The target is the bacterial molybdopterin synthase catalytic subunit.

Target sequence: MSVRVQSEPFDMGAEVAAFSDTTAGAGAVVTFSGLVRDEGGMMQTMEIEHYPGMTEKALTAIESEANARWGLTGTLIIHRYGTLSPGEQIMMVATAARHRADAFAAAAFLMDYLKSRAPFWKKETGAKGTTWVDAKDEDEAALDRWSDQREGRGPES

Starting binder sequence: DEKLDNLQRLVFMIEFLAHVPADEVADYIMAVMGPSELRKKIMDEALKEGGKVKKKILKQLFKKIKKEIDKLDSKEAKKLKKKLEKIYEKRI

Modelled complex:
């Protein structure tokens, strides 16, 4: 189980290879990475901010929940902050489980959390100037499939 | 401007805390503050009050941030105030 919050780029291929080597007993590895979209050439940069300390705690907590829910043999979250350009990787997740259904479910759970609830906020700069990005309603709706399990978290850990 | 951006960051923090389980809100606030006697007092109070502590904390933060936004007279500040009020209605 590993969480990294960093300004520097990461090499996803190398990270997945290292992750796979350390997850003995896994039958499946699932990875996902989000990229800064080009927006048809309209966006110039994205600045991602967070509160150090609070962010790492939040990501560690949701990673622990994913491990408990799906019995994972390994998890990795890497999330960048700072100024990113279109095409750069924002983040990645990797999940390892004995069975692929658990690895996929956990990866989707972590991705949905990162899109809507993780304490990262984004400022986009483009042709129309600079603006803070709001969470989308569809991203908030995606969390509904997980929310009942989240509310019972305290007694289960 | 920098003051408005700081208020926006605080609104994002309130939005995050509103989704955090009640028994964890003090821990998240304390992760930002670091170790101190104030941190210990907040943790002791959070253990006594449970869910009531979350609601009290968020309401006080909402009131303070709204007051600071009201001192600003810009289109962006009015938009931020509406966002803050929407969070309060939905989550607090």
């Amino acid at each position: 189980m590993s969480v990294r919050v960093q300004s520097e780029p990461f090499d996803m291929g190398a990270e997945v290879a290292a992750f796979s080597d350390t997850t003995a007993g896994a039958g499946a590895v699932v990875t996902f990475s989000g990229l800064v979209r080009d927006e048809g050439g309209m966006m110039q940069t994205m600045e991602i901010e967070h509160y150090p300390g609070m962010t790492e705690k939040a990501l560690t907590a949701i990673e622990s929940e994913a491990n408990a829910r799906w019995g994972l043999t390994g998890t990795l979250i890497i999330h960048r902050y700072g100024t990113l350009s279109p095409g750069e990787q924002i983040m990645m997740v990797a999940t390892a489980a004995r069975h692929r259904a658990d690895a996929f479910a956990a990866a989707a759970f972590l991705m949905d959390y990162l899109k809507s609830r993780a304490p990262f906020w984004k400022k986009e700069t483009g042709a129309k100037g600079t603006t803070w990005v709001d969470a989308k309603d569809e991203d908030e709706a995606a969390l509904d499939r997980w929310s009942d399990q989240r509310e019972g978290r305290g007694p289960e850990s | 401007d920098e003051k408005l951006d700081n208020l926006q960051r605080l609104v994002f923090m309130i939005e995050f805390l509103a989704h955090v389980p009640a028994d964890e809100v003090a821990d998240y606030i304390m992760a930002v503050m670091g170790p101190s006697e104030l941190r210990k007092k907040i943790m002791d109070e959070a253990l006594k009050e449970g869910g009531k502590v979350k609601k009290k904390i968020l309401k006080q933060l909402f009131k303070k941030i709204k007051k600071e936004i009201d001192k600003l007279d810009s289109k962006e500040a009015k938009k931020l105030k509406k966002k803050l009020e929407k969070i309060y209605e939905k989550r607090i």

Every structure and binding outcome here is a computed prediction, not a measurement.

## Candidate 1: position 13

Binder Met13, in the first helix, rests against target Tyr51 and Met54. What happens on mutating Met13 to Tyr?

Result: A predicted loss. Tyrosine keeps both contacts, but binder Asp5 stops packing against target Trp132. The rigid ring may fit less well than flexible methionine.

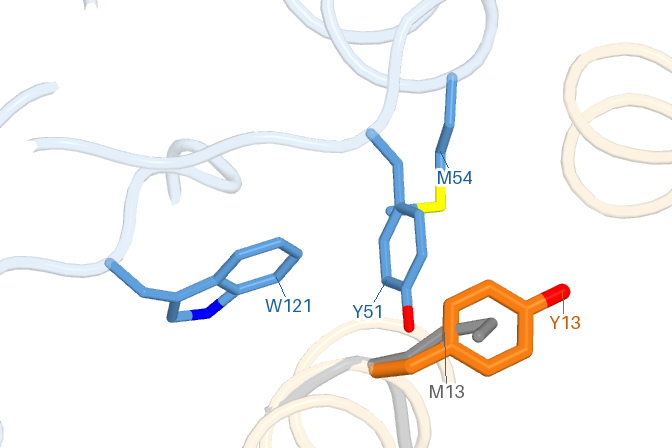
Met13 to Tyr, with the old side chain gray, the new one orange, and target Tyr51, Met54 and Trp121 blue. Each close-up shows one of several predicted models, with close polar atoms joined by dashes; only those that persist from model to model count as bonds in the text.

## Candidate 2: position 12

Binder Phe12, in the same helix, touches target Trp121 and Trp132. How does Phe12 to Asn fare?

Result: It is expected to enhance affinity and becomes the parent sequence. Asn12 touches only Trp121, which gains a hydrogen bond from binder Glu15 and packing from binder Phe16. Binder Arg9 adds a backbone hydrogen bond to target Tyr51. The smaller residue probably lets the helix settle better.

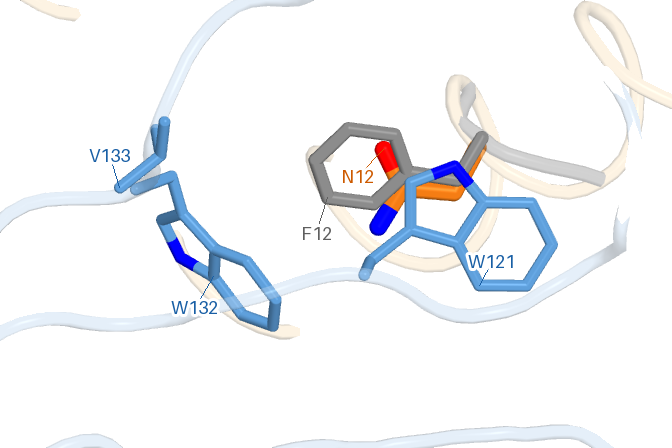
Phe12 to Asn beside target Trp121 and Trp132.

## Candidate 3: position 8

Binder Gln8, also in the first helix, lies against target Trp132. What does Gln8 to Lys do?

Result: The predicted loss is large. Lysine still meets Trp132, but binder Glu15 and Phe16 lose their contacts with target Trp121, suggesting that the helix shifts.

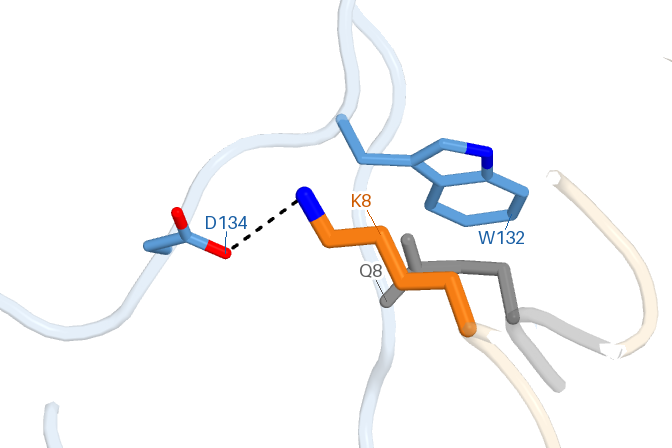
Gln8 to Lys near target Trp132 and Asp134.

## Candidate 4: position 12

Binder Asn12 touches target Trp121. What follows from Asn12 to Lys?

Result: This mutation is expected to reduce affinity. Lysine keeps the contact, while binder Glu15 and Phe16 lose theirs with Trp121. Its length may undo the fit that asparagine allows.

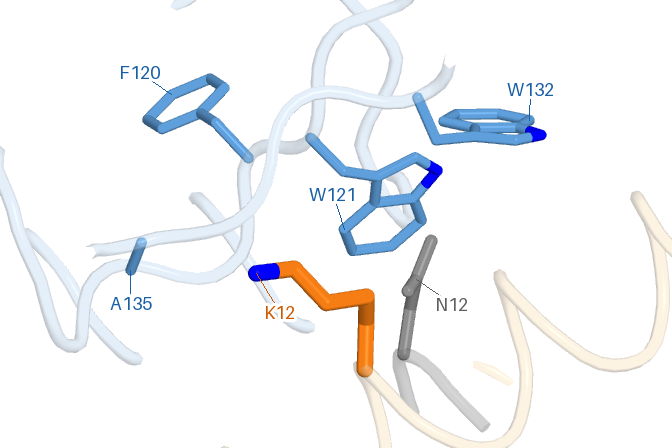
Asn12 to Lys among target Phe120, Trp121 and Trp132.

## Candidate 5: positions 32 and 35

In a binder loop, Val32 contacts target Tyr51 and Met54, while Pro35 has no stable partner. How do Val32 to Ala and Pro35 to Leu fare together?

Result: They give a predicted loss. Both positions keep their contact patterns, so the cause is unclear.

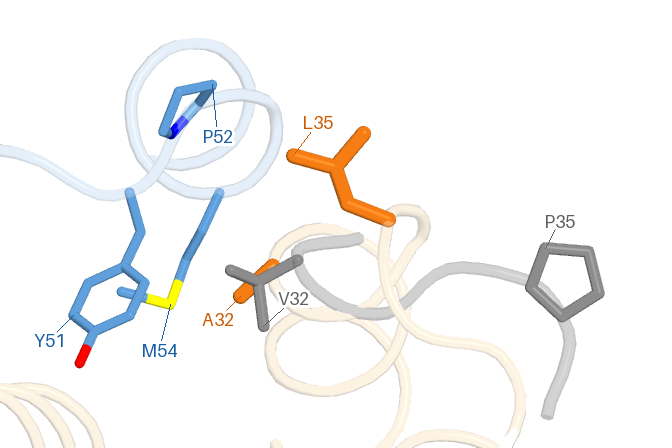
Val32 to Ala and Pro35 to Leu, with target Tyr51, Pro52 and Met54.

## Candidate 6: positions 15 and 32

Binder Glu15, in the first helix, hydrogen bonds to target Trp121, and binder Val32 meets target Tyr51 and Met54. What about Glu15 to Arg with Val32 to Ala?

Result: The pair is expected to reduce affinity. Arg15 only grazes target Ala135 and Glu140, and Ala32 keeps just Met54. Trp121 loses the hydrogen bond and its packing with binder Phe16. Either mutation could be responsible.

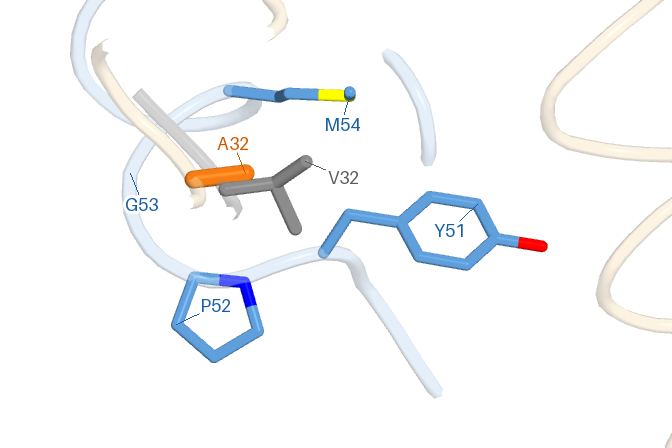
Val32 to Ala beside target Tyr51 and Met54.

## Candidate 7: position 8

With binder Gln8 resting on target Trp132, what is the effect of Gln8 to Tyr?

Result: A predicted loss. The ring contacts Trp132, but binder Glu15 loses its hydrogen bond to target Trp121, which may outweigh any benefit from aromatic packing.

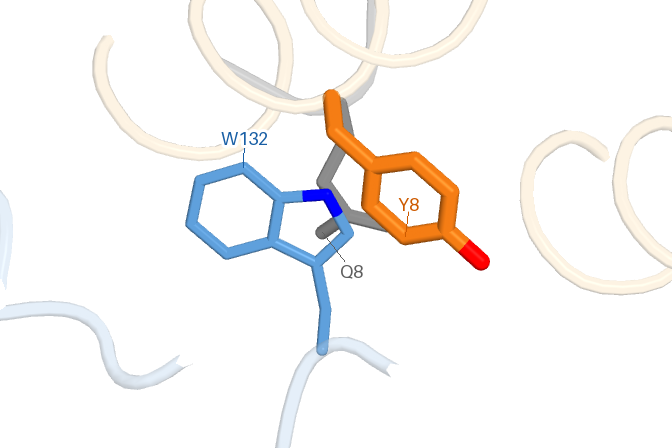
Gln8 to Tyr against target Trp132.

## Candidate 8: position 15

Binder Glu15 hydrogen bonds to target Trp121. What does Glu15 to Arg do alone?

Result: It is expected to reduce affinity. Arginine merely brushes target Ala135, and binder Phe16 leaves Trp121. Unlike glutamate, its side chain cannot accept a hydrogen bond from tryptophan, and it apparently finds no substitute.

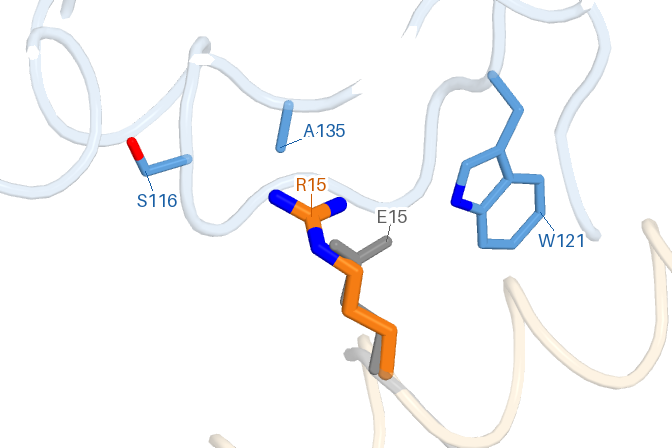
Glu15 to Arg near target Ser116, Trp121 and Ala135.

## Candidate 9: positions 8 and 31

Binder Gln8 contacts target Trp132, while Ala31, in the binder's second helix, skims target Pro52, Gly53, Met54 and Lys57. What comes of Gln8 to Phe with Ala31 to Ser?

Result: Predicted affinity is about unchanged, and the parent sequence stays. Phe8 keeps the Trp132 contact, and Ser31 forms a hydrogen bond with Met54, backbone to backbone. The two effects may be small or may cancel.

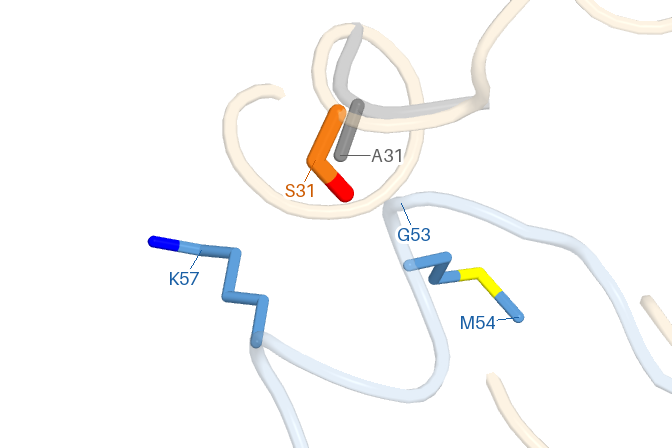
Ala31 to Ser beside target Gly53, Met54 and Lys57.

## Candidate 10: positions 12 and 23

Binder Asn12 meets target Trp121, while Asp23, in a binder loop, makes no lasting contact. How does Asn12 to Phe with Asp23 to Asn compare?

Result: The outcome is a predicted loss. Phe12 regains target Trp132, but the contacts that binder Arg9, Glu15 and Phe16 gained in candidate 2 disappear. Asn23 stays unengaged, so bulk at position 12 is the likelier cause.

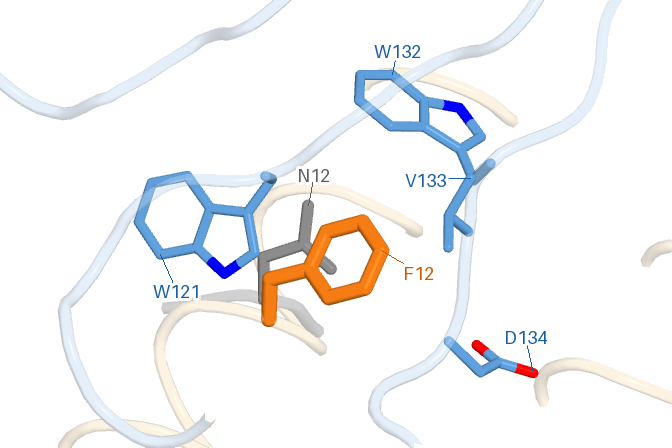
Asn12 to Phe beside target Trp121 and Trp132.

## Candidate 11: positions 8 and 28

Binder Gln8 touches target Trp132, and Tyr28, in the binder's second helix, lies across target Met54, Lys57 and Ala58. What if Gln8 to Trp accompanies Tyr28 to Phe?

Result: This is expected to reduce affinity sharply. Both rings keep those partners, but binder Glu15 loses its bond to target Trp121. The added bulk, the missing hydroxyl or both could matter.

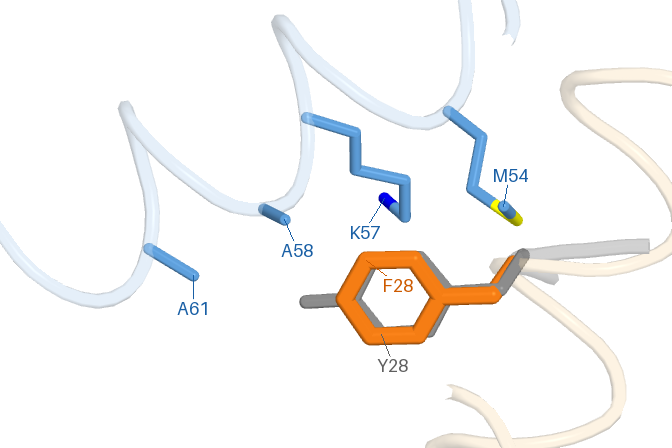
Tyr28 to Phe against target Met54, Lys57 and Ala58.

## Candidate 12: positions 33 and 91

Binder loop residue Met33 has no stable target contact, and Arg91, in the binder's fifth helix, sits near the similarly positive target Arg117. What do Met33 to Glu and Arg91 to Tyr bring?

Result: A predicted gain, and both enter the parent sequence. Glu33 nestles against target Pro52 and Gly53, its backbone hydrogen bonding to that of Pro52. Tyr91 hydrogen bonds to target Glu140, though binder His19 loses its bond to Arg117. Loop anchoring and reduced repulsion may both contribute.

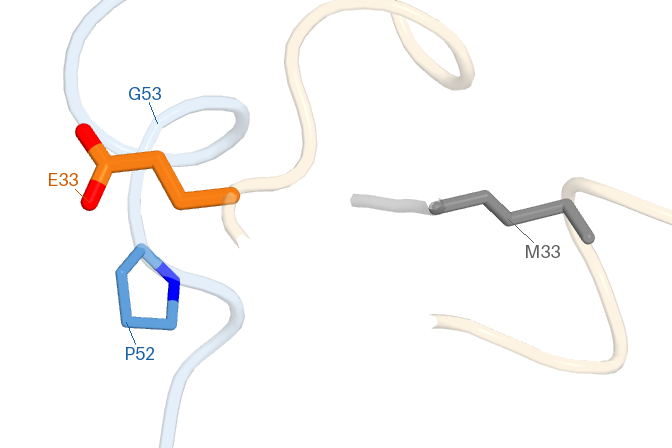
Met33 to Glu near target Pro52 and Gly53, with the old binder overlaid on the new pose.

## Candidate 13: positions 13 and 79

Binder Met13 contacts target Tyr51 and Met54, while Lys79, in the binder's fifth helix, grazes target Thr131, Trp132 and Asp134. How do Met13 to Arg and Lys79 to Ala fare?

Result: They bring a large predicted loss. Arg13 keeps only Tyr51, and Ala79 has no stable partner. Binder Arg9 trades its Tyr51 bond for packing against target Glu49 and Trp132, while binder Glu15 and Phe16 leave target Trp121. Charge in a hydrophobic patch is a plausible cause, though neither mutation is tested alone.

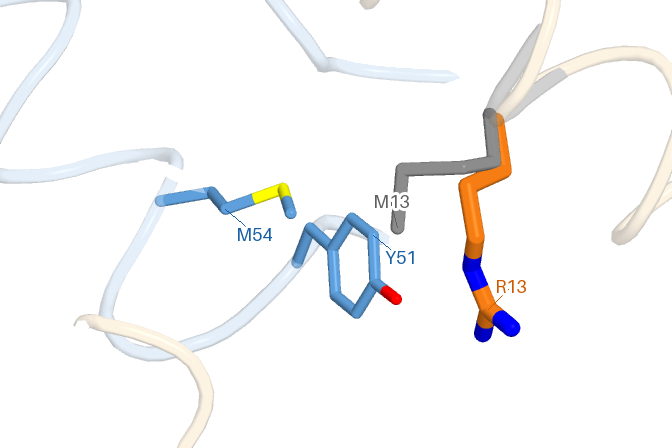
Met13 to Arg beside target Tyr51 and Met54.

## Candidate 14: position 15

Binder Glu15 still hydrogen bonds to target Trp121. What does Glu15 to Arg do in the current parent sequence?

Result: It is again expected to reduce affinity. Arg15 now forms a salt bridge with target Glu140 and a hydrogen bond to the backbone of target Ser116. These apparently fail to offset the Trp121 contacts lost from binder Glu15 and Phe16.

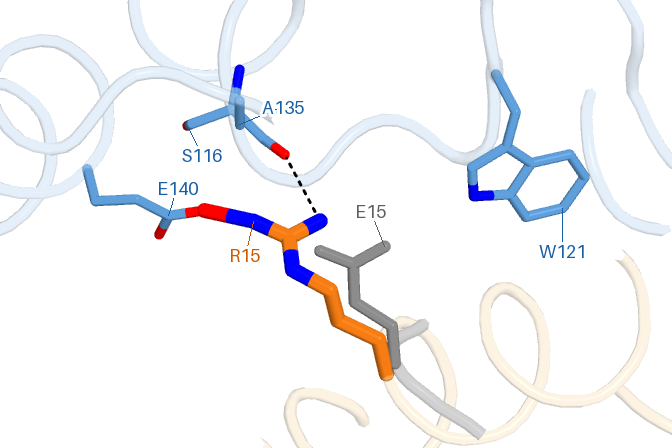
Glu15 to Arg among target Ser116, Trp121 and Glu140.

## Candidate 15: positions 15 and 39

Binder Glu15 bonds to target Trp121, while Arg39, in the binder's third helix, has no consistent partner. What happens when Glu15 to Arg joins Arg39 to Gln?

Result: The pair is expected to enhance affinity and is carried forward. Arg15 forms a salt bridge with target Glu140, and Gln39 hydrogen bonds to target Tyr51. Binder Arg9 gains packing against target Trp132, although binder Asp5 and Ala31 lose hydrogen bonds and binder Phe16 leaves Trp121. Since Arg15 alone gives a predicted loss, Gln39 appears to make the difference, perhaps by securing Tyr51.

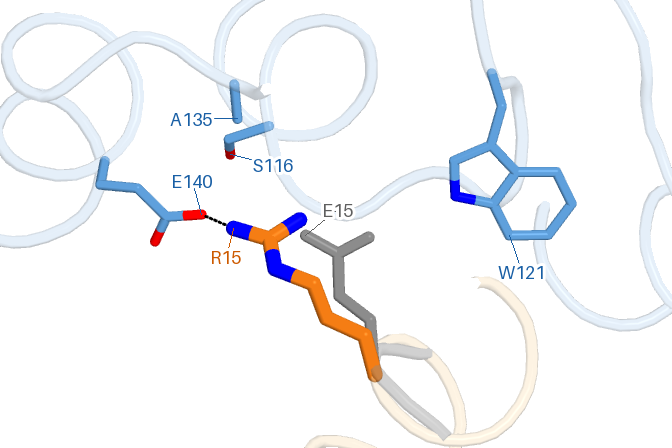
Glu15 to Arg with target Trp121, Ala135 and Glu140.

## Candidate 16: position 15

Binder Arg15 forms a salt bridge with target Glu140. How does Arg15 to Lys compare?

Result: Predicted affinity holds about level, so the parent sequence keeps arginine. Lysine makes the same bridge, suggesting that either positive side chain serves.

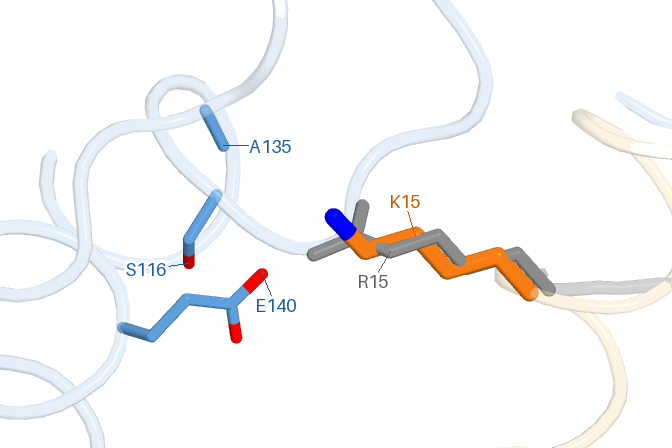
Arg15 to Lys near target Ser116, Ala135 and Glu140.

## What does this target want from a binder?

Candidate 15 is the best design, with a large predicted gain over the start. It carries Phe12 to Asn, Glu15 to Arg, Met33 to Glu, Arg39 to Gln and Arg91 to Tyr.

Final binder sequence: DEKLDNLQRLVNMIRFLAHVPADEVADYIMAVEGPSELQKKIMDEALKEGGKVKKKILKQLFKKIKKEIDKLDSKEAKKLKKKLEKIYEKYI

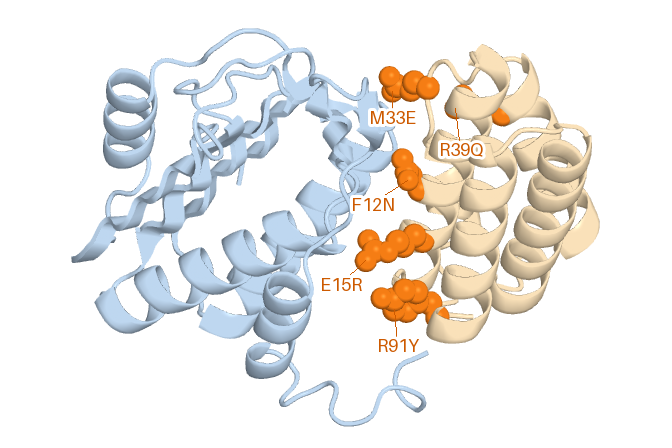
The final complex, with the target pale blue, the binder pale orange and the mutated side chains as orange spheres.

The predictions favor a hydrophobic center, with binder Met13, Phe16, Tyr28 and Val32 gathered around target Met54. Polar contacts surround it: binder Gln39 bonds to target Tyr51, the backbone of binder Glu33 bonds to target Pro52, and binder Arg9 and Lys83 pair with target Glu49 and Asp134, respectively.

Facing the target's tryptophans, the predictions favor modest, neutral polar side chains, Gln at binder position 8 and Asn at 12. Position 15 suits Glu, or Arg or Lys when Gln39 is present. Tyr91 is favored together with Glu33.

The predictions argue against Lys or Tyr at binder position 8, Phe or Lys at 12, Tyr at 13, and Arg at 15 without Gln39. Binder Trp8, Arg13, Phe28 and Ala32 also deserve caution, though each appears only alongside another mutation.